Side-chain swaps in an antibody Fv modelled against a DUF1330 domain-containing protein

The starting design was an antibody Fv whose heavy chain (HC) and light chain (LC) sat together on a largely helical face of the target, a DUF1330 domain-containing protein. All structures and binding outcomes described here were predicted by computation, not measured.

Target sequence: MSAYLIADVSVTKPAQYEDYKRLSTLAMRAYDAKVLVRGGESRHLEGREPGRTVIMEFPSVDKAQAFYDSYQYRRARNAREGAAIMNMFIVQGM

Starting design: VH: QVQLVQSGAEVKKPGASVKVSCKASGYTFTKSEIHWVRQAPGQGLEWMGYIFPGNGRTNYHQNFKDRVTMTRDTSISTAYMELSRLRSDDTAVYYCARLIYPSSLSINFDPWGQGTTVTVSS VL: DIVMSQSPSSLSASVGDRVTITCKSSQSILDSEIGKSALAWYQQKPGKSPKLLIYWASNLQSGVPDRFSGSGSGTDFTLTISSLQPEDFATYYCQQFWVDLTFGQGTKLEIK

Co-folded model of the target and the binder:
């Protein structure tokens, strides 16, 4: 059963956020993250308007948590401090 | 100066629970993870998990996942670790430690709390 | 799931001796982007909390005497104390921070 790491992002400092994009790409490669959505076009239907959406697939919630807590992703998270409003969570798939 | 000050020693019976506190000062409590590490007598360091005080995010080591709860109170800059269903092999010194970035690319623990001795005996 | 193995488990030495302690990780912890390995060394004296000595395998933490040094890369790391002082008798732990945060089992350094 797969798990998903999902982010809804509003970028507030685009130049600084580019550093995050480079570092997060390295982390995704290091963890063989299966990136399903990375800033694809969205269509708003109901509720609050979505920002930039990222969806990554992992073999389990524990593996998704390991990615989030990894050194590689921690340095990416540090680089985006103050540059984005981020709502990020992990959900168990079916 | 940055300090982590822990609650005092505890003596507990098997089956009880213990809640250790860790009061932070000298930095922005909500911006750094607090990790918990224990050390049984004569043994090495065993990582238990962390809490991020900013939003309460936790991650627990598999060996403790069903018995440990880590919480915080941001109004008094204090983190807590509660371990339930205690057994004699939970006798240890329990440390809290702040995760830091001594450079933008490194992570380490500094400072550590002074340790809290928990003794579980029948 | 990175296992950190230290060697030796204990050793005895005299004040003034040069001492080396080794640490081996079960997989590489090298960050090839910056050429540095995600390894730290801690010192712990009896009844005291651990104290950070070295990060990035070779970077000396502020306030740590320069008789302490770290070396190695990838999987094999060494902590060296060039001339032991009485206050250096302690247990030493390596710790990786590449995947998660795991410690070696420790090396106890005792007075001969």
């Amino acid at each position: 059963m797969s798990a998903y790491l999902i982010a809804d992002v509003s970028v507030t400092k685009p130049a600084q956020y580019e550093d995050y994009k480079r570092l997060s790409t390295l982390a995704m490669r290091a963890y063989d993250a299966k990136v399903l959505v990375r800033g694809g076009e969205s269509r708003h239907l109901e509720g609050r308007e979505p920002g930039r959406t990222v969806i990554m697939e992992f073999p389990s919630v524990d593996k998704a948590q390991a990615f989030y807590d990894s050194y590689q992703y921690r340095r990416a998270r540090n680089a985006r401090e103050g540059a984005a409003i981020m709502n990020m969570f992990i959900v168990q798939g079916m | 100066q940055v300090q982590l000050v822990q609650s005092g020693a505890e003596v507990k019976k098997p089956g009880a629970s213990v809640k250790v506190s860790c009061k932070a000062s000298g930095y922005t409590f909500t911006k750094s993870e607090i990790h918990w590490v224990r050390q049984a007598p004569g043994q090495g360091l065993e990582w238990m998990g962390y809490i991020f005080p900013g939003n309460g995010r936790t991650n627990y080591h598999q060996n403790f996942k069903d018995r440990v709860t880590m919480t915080r109170d941001t109004s008094i800059s204090t983190a807590y670790m509660e371990l339930s269903r205690l057994r004699s092999d939970d006798t240890a010194v329990y440390y809290c430690a702040r995760l830091i970035y001594p450079s933008s690319l490194s992570i380490n623990f500094d400072p550590w709390g002074q340790g809290t001795t928990v003794t579980v005996s029948s | 799931d990175i296992v950190m193995s230290q060697s030796p488990s204990s050793l005895s030495a005299s004040v003034g001796d040069r001492v080396t302690i080794t640490c081996k990780s079960s997989q590489s912890i090298l960050d090839s982007e910056i050429g540095k390995s995600a390894l730290a060394w801690y010192q712990q004296k009896p009844g005291k909390s651990p104290k950070l000595l070295i990060y990035w395998a070779s970077n000396l933490q502020s306030g740590v005497p320069d008789r302490f040094s770290g070396s190695g890369s990838g999987t094999d790391f060494t902590l060296t104390i060039s001339s032991l002082q009485p206050e250096d008798f302690a247990t030493y732990y390596c710790q990786q921070f590449w995947v998660d945060l795991t410690f070696g089992q420790g090396t106890k350094l005792e007075i001969k």

Numbering is sequential along each chain; binder residues carry HC or LC, and unprefixed residues belong to the target. LC Asp31, LC Trp56, LC Phe97 and LC Trp98 surrounded target Tyr71. HC Tyr50 and HC Asn59 hydrogen-bonded to Asp69, while salt bridges joined HC Glu33 to Arg74 and Arg77, HC Lys65 to Asp62, and LC Asp31 to Arg75. Each variant was built from and compared with the best design so far, termed the reference.

(1) With HC R57N, predicted affinity was lower. HC Arg57 had hydrogen-bonded to and rested against Tyr68, despite lying near the like-charged Arg77. Asparagine, probably too short, kept no steady contact, and gains elsewhere, including a salt bridge from LC Glu33 to Arg22, did not compensate.

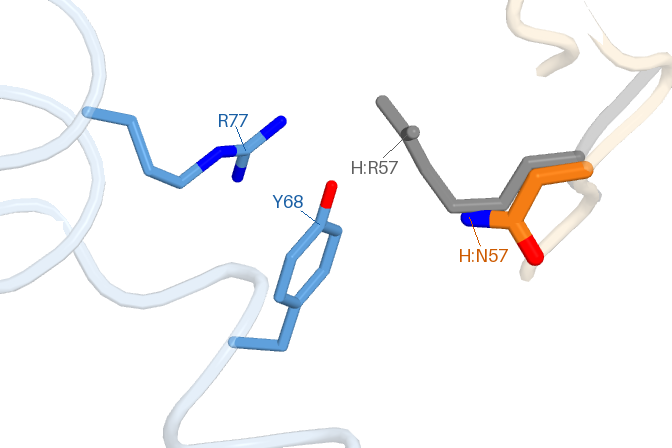
HC R57N with target Tyr68 and Arg77, showing the old side chain in gray, the new in orange and target residues in blue. The close-ups each come from a single predicted structure, whose polar contacts are dashed; only those that persist from model to model count as bonds in the text.

(2) The LC W98T variant was predicted to bind worse. Threonine preserved the backbone hydrogen bond to Tyr71 but lost the indole's packing against Tyr71 and Gln72. LC Val99 gained contact with Ala66 and Ser70, apparently a poor exchange for that broad aromatic surface.

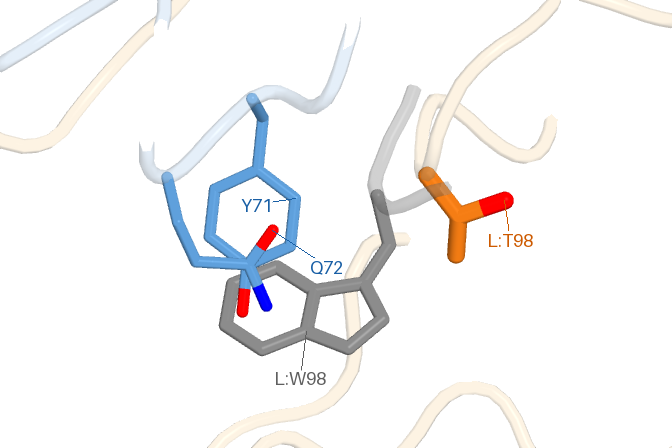
LC W98T with target Tyr71 and Gln72.

(3) The modelled interface deteriorated with HC R57L. Leucine, like asparagine, failed to engage Tyr68, suggesting that the position needed arginine's reach and polar tip. The pose shifted, breaking the links from HC Glu33 to Arg77 and from HC Asn59 to Asp69.

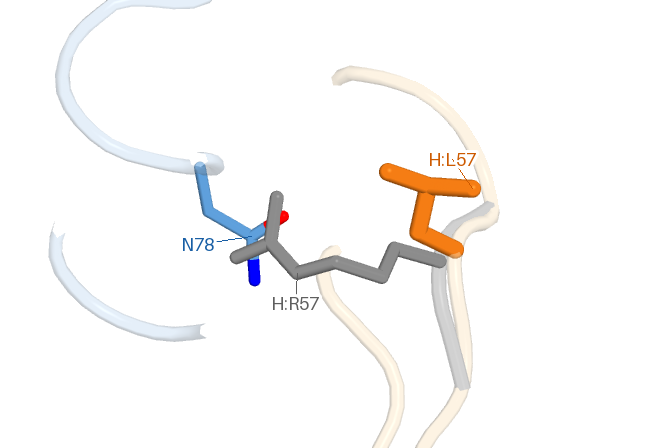
HC R57L with target Asn78, the old binder superimposed on the new pose.

(4) LC V99Q gave higher predicted affinity and became the reference. Valine had only grazed Tyr31, Asp69 and Ser70, whereas glutamine settled against Tyr31. Its extra length plausibly closed a gap.

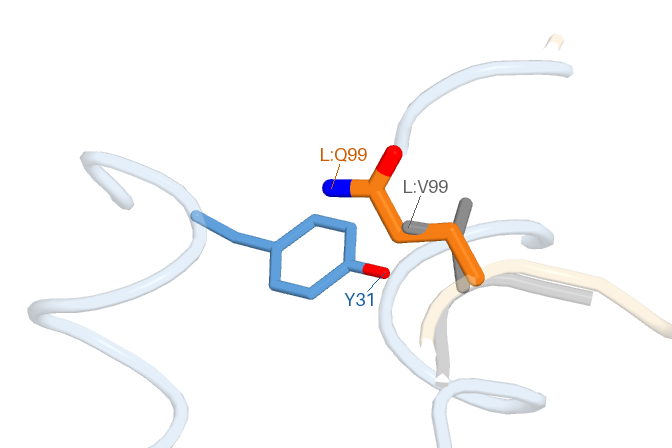
LC V99Q with target Tyr31.

(5) The variant combining HC R57N and LC W98F was expected to be a much weaker binder. In a shifted pose, HC Asn57 again lacked the Tyr68 contacts, while LC Phe98 kept Tyr71 but traded Gln72 for Ala30. This variant alone could not apportion the loss between the swaps.

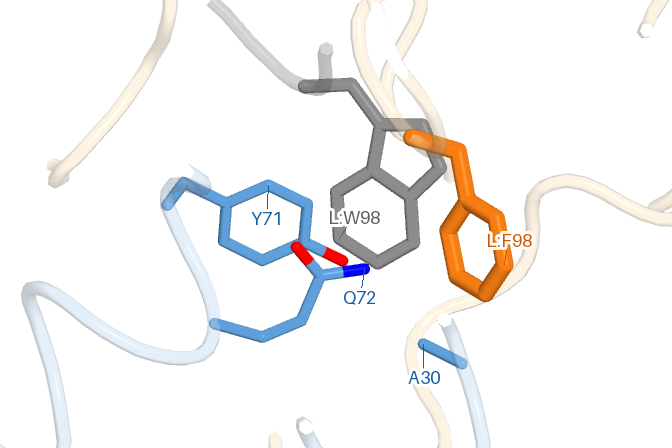
LC W98F with target Ala30, Tyr71 and Gln72.

(6) Pairing HC Y101E with LC W98Y made predicted affinity far lower. HC Tyr101 had hydrogen-bonded to and lain against Arg74; glutamate merely brushed Asn78 and formed no salt bridge despite its complementary charge. LC Tyr98 retained Tyr71 but not Gln72. Either loss could have contributed.

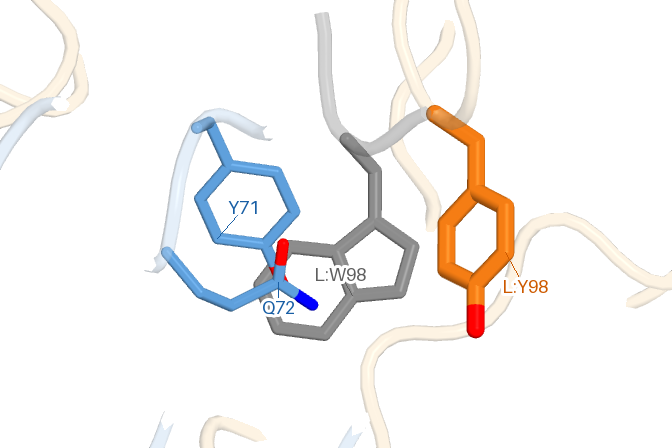
LC W98Y with target Tyr71 and Gln72.

(7) LC W98T, now on the reference carrying LC Gln99, was predicted to bind much worse. Packing against Tyr71 and Gln72 gave way to a backbone hydrogen bond with Tyr71, again suggesting that a small polar side chain could not replace the ring.

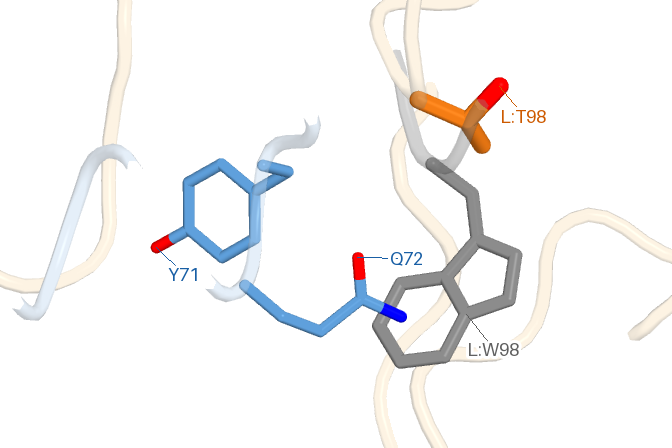
LC W98T beside target Tyr71 and Gln72.

(8) On its own, LC W98F lowered predicted affinity. Phenylalanine still met Tyr71 but seemed too small to cover Gln72 as well. The decline was milder than in variant 5, implying that HC R57N had added to that loss.

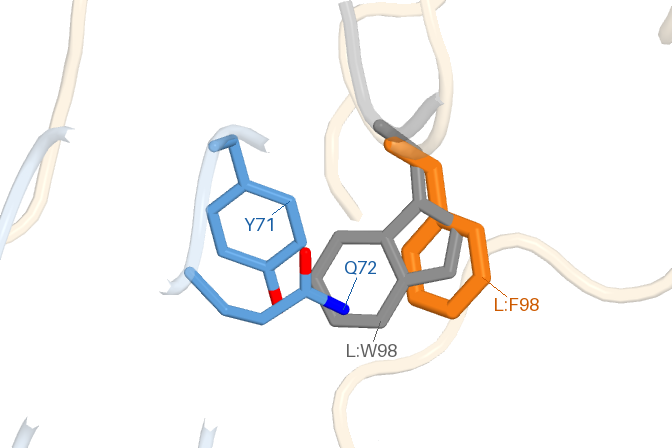
LC W98F with target Tyr71 and Gln72.

(9) With LC D31W and LC E33Y together, the modelled interface deteriorated sharply. LC Asp31 had held Tyr71 by packing and a hydrogen bond, and Arg75 by a salt bridge; tryptophan instead lay against Leu26, Ala30 and Gln72. LC Tyr33 kept the Leu26 contact and hydrogen-bonded to Arg29, but the pose moved and HC Tyr50 left Asp69. The added aromatic packing apparently could not replace those polar anchors, although neither swap was isolated.

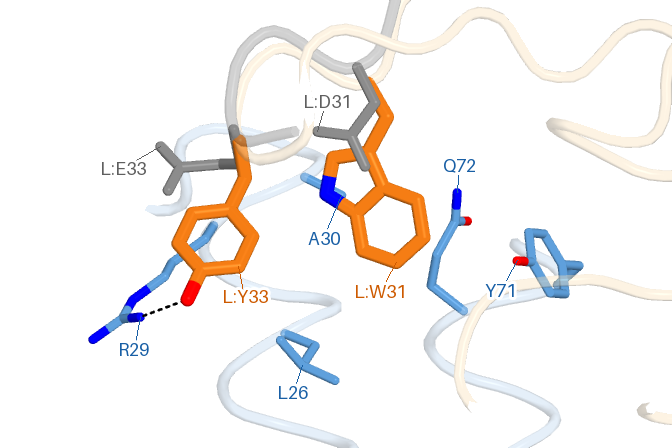
LC D31W and LC E33Y with target Leu26, Arg29, Ala30, Tyr71 and Gln72, the old binder superimposed on the new pose.

(10) HC E33F was expected to be a much stronger binder and joined LC V99Q in the reference. Glutamate had formed salt bridges with Arg74 and Arg77 but sat close to the negative Asp69. Phenylalanine gave up those bridges and packed against Asp69. As the pose shifted, HC Arg57 exchanged its Tyr68 hydrogen bond for a salt bridge with Asp69, and HC Asn59 moved to Asp62. Relief of charge repulsion, together with this rearrangement, probably outweighed the lost bridges.

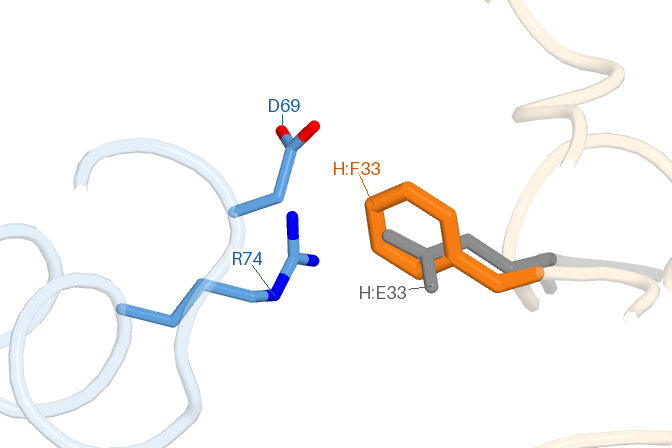
HC E33F with target Asp69 and Arg74, the old binder superimposed on the new pose.

(11) Predicted affinity was lower for LC W98I. In the new pose, tryptophan had spanned Ala30, Tyr71 and Gln72. Isoleucine kept only the backbone hydrogen bond to Gln72, so hydrophobicity without a flat ring appeared insufficient.

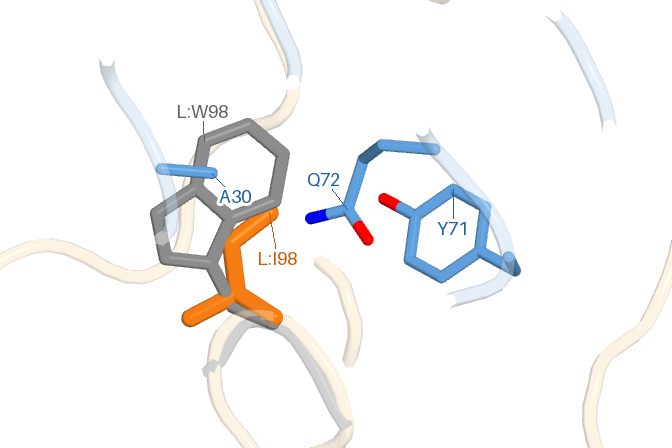
LC W98I with target Ala30, Tyr71 and Gln72.

(12) The HC Y101R variant was predicted to bind far worse. Tyrosine had hydrogen-bonded to the Asp69 backbone and nestled among Asp69, Ser70, Tyr71 and Arg74. Arginine found no lasting partner, perhaps because Arg74 repelled it. LC Phe97 also lost Tyr71, and LC Gln99 lost a hydrogen bond to Asp32.

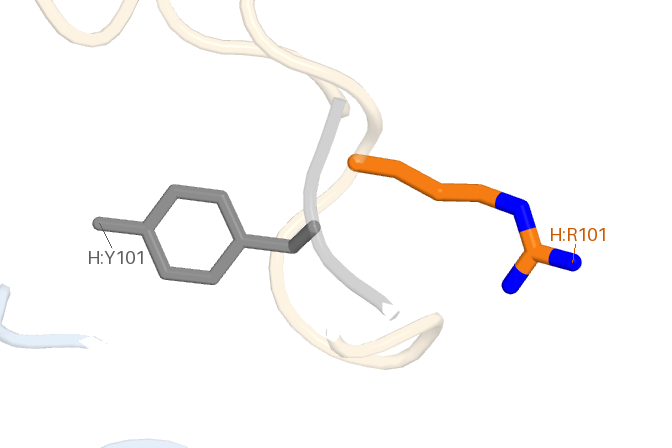
HC Y101R, the old binder superimposed on the new pose, with no target residue near enough to draw.

(13) The modelled interface improved with LC S32P plus LC W98F, and both were carried into the reference. Serine had scarcely reached Leu26, whereas proline packed against it. LC Phe98 kept Ala30 and the backbone hydrogen bond to Gln72 but no longer packed against Tyr71 or Gln72. Proline's nonpolar ring may have suited the leucine and stiffened the loop. However, LC W98F had been tried alone only on an earlier reference, so the gain could be assigned only to the pair.

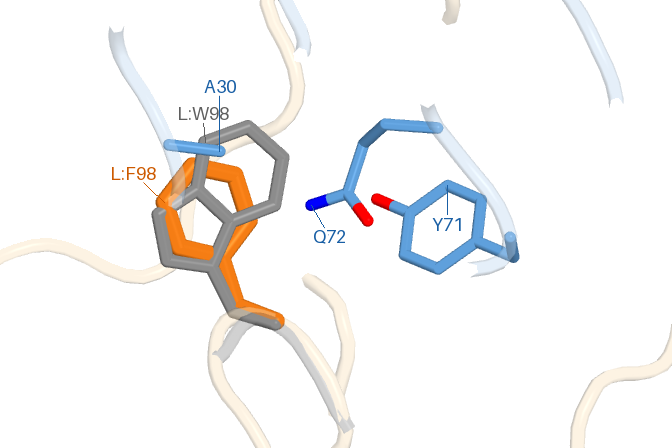
LC W98F beside target Ala30, Tyr71 and Gln72.

(14) LC D31F gave much lower predicted affinity. Phenylalanine abandoned Tyr71 and Arg75 for Leu26, Arg29 and Ala30, the pose shifted, and HC Tyr50 lost Asp69. The resemblance to variant 9 suggested that the aspartate's hydrogen bond and salt bridge helped position the whole Fv.

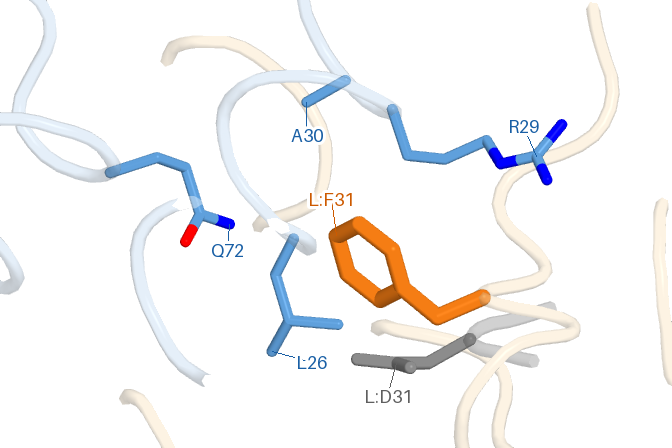
LC D31F with target Leu26, Arg29, Ala30 and Gln72, the old binder superimposed on the new pose.

(15) After LC F97R, the modelled interface deteriorated markedly. Phenylalanine had rested against Tyr71, whereas arginine only skimmed Arg29. The altered pose also cost the hydrogen bonds from HC Tyr101 to Asp69 and from LC Gln99 to Asp32. A flexible cation seemed ill-suited to the aromatic cluster around Tyr71.

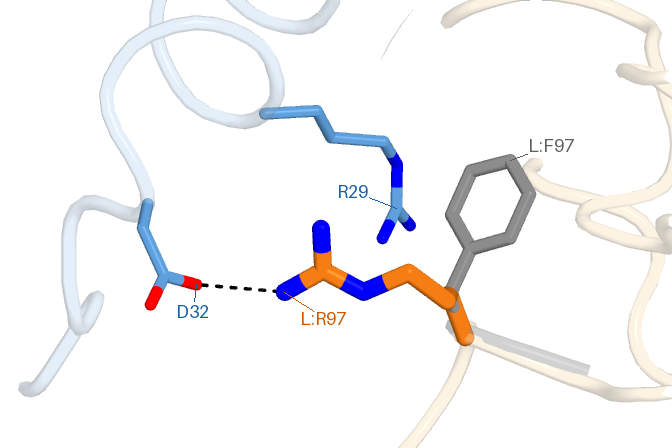
LC F97R with target Arg29 and Asp32, the old binder superimposed on the new pose.

(16) The LC E33R variant was expected to be a far weaker binder. Glutamate had formed a salt bridge with Arg22 and lain against Leu23 and Arg75. The variant could not be placed reliably on the target, so its contacts were unknown; repulsion from these arginines was a plausible cause.

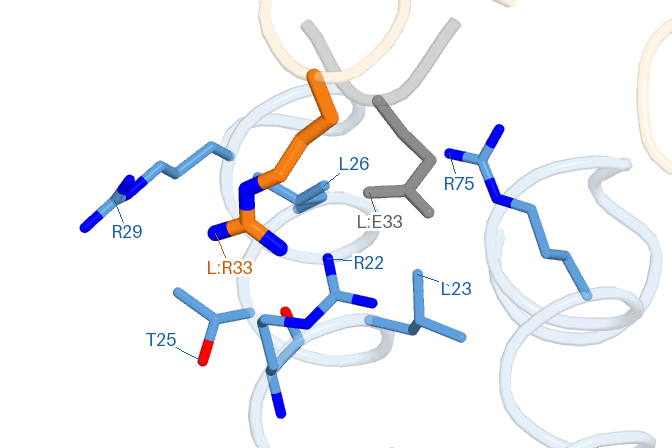
LC E33R laid onto the earlier design's pose, with target Arg22, Leu23, Thr25, Leu26, Arg29 and Arg75.

The best design overall was variant 13, carrying HC E33F, LC S32P, LC W98F and LC V99Q. Its interface was modelled with confidence, and it was predicted to bind far better than the starting design.

Final design: VH: QVQLVQSGAEVKKPGASVKVSCKASGYTFTKSFIHWVRQAPGQGLEWMGYIFPGNGRTNYHQNFKDRVTMTRDTSISTAYMELSRLRSDDTAVYYCARLIYPSSLSINFDPWGQGTTVTVSS VL: DIVMSQSPSSLSASVGDRVTITCKSSQSILDPEIGKSALAWYQQKPGKSPKLLIYWASNLQSGVPDRFSGSGSGTDFTLTISSLQPEDFATYYCQQFFQDLTFGQGTKLEIK

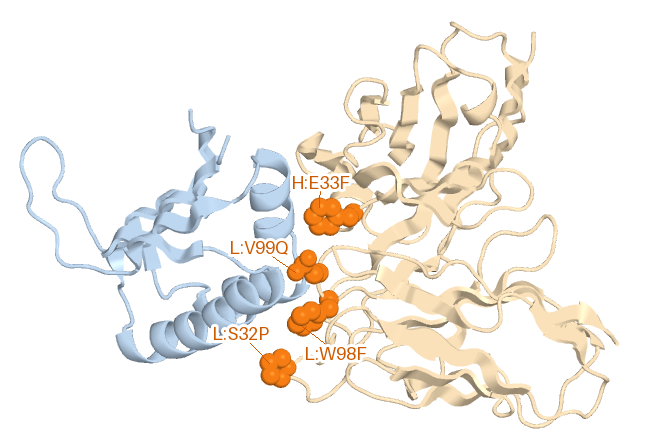
The final complex, with the target pale blue, the binder pale orange and side chains differing from the start as orange spheres.

The predictions favored a binder built around target Asp69 and Tyr71. Asp69 was best met by aromatic rings at HC Phe33, HC Tyr50 and HC Tyr101, the tyrosines adding hydrogen bonds, and by the long, positive HC Arg57. Tyr71 was enclosed by the nonpolar HC Ile107, LC Trp56 and LC Phe97 and hydrogen-bonded by LC Asp31. Around this core, the models preferred the acids LC Asp31 and LC Glu33 facing Arg75 and Arg22, and the polar reach of LC Gln99 toward Ala30, Tyr31 and Asp32. LC position 98 fared best with a ring: tryptophan, or phenylalanine when accompanied by LC Pro32 against Leu26. The predictions argued against an acid at HC position 33, shorter side chains at HC position 57, bulky aromatics at LC position 31, threonine or isoleucine at LC position 98, and arginine in place of HC Tyr101, LC Phe97 or LC Glu33.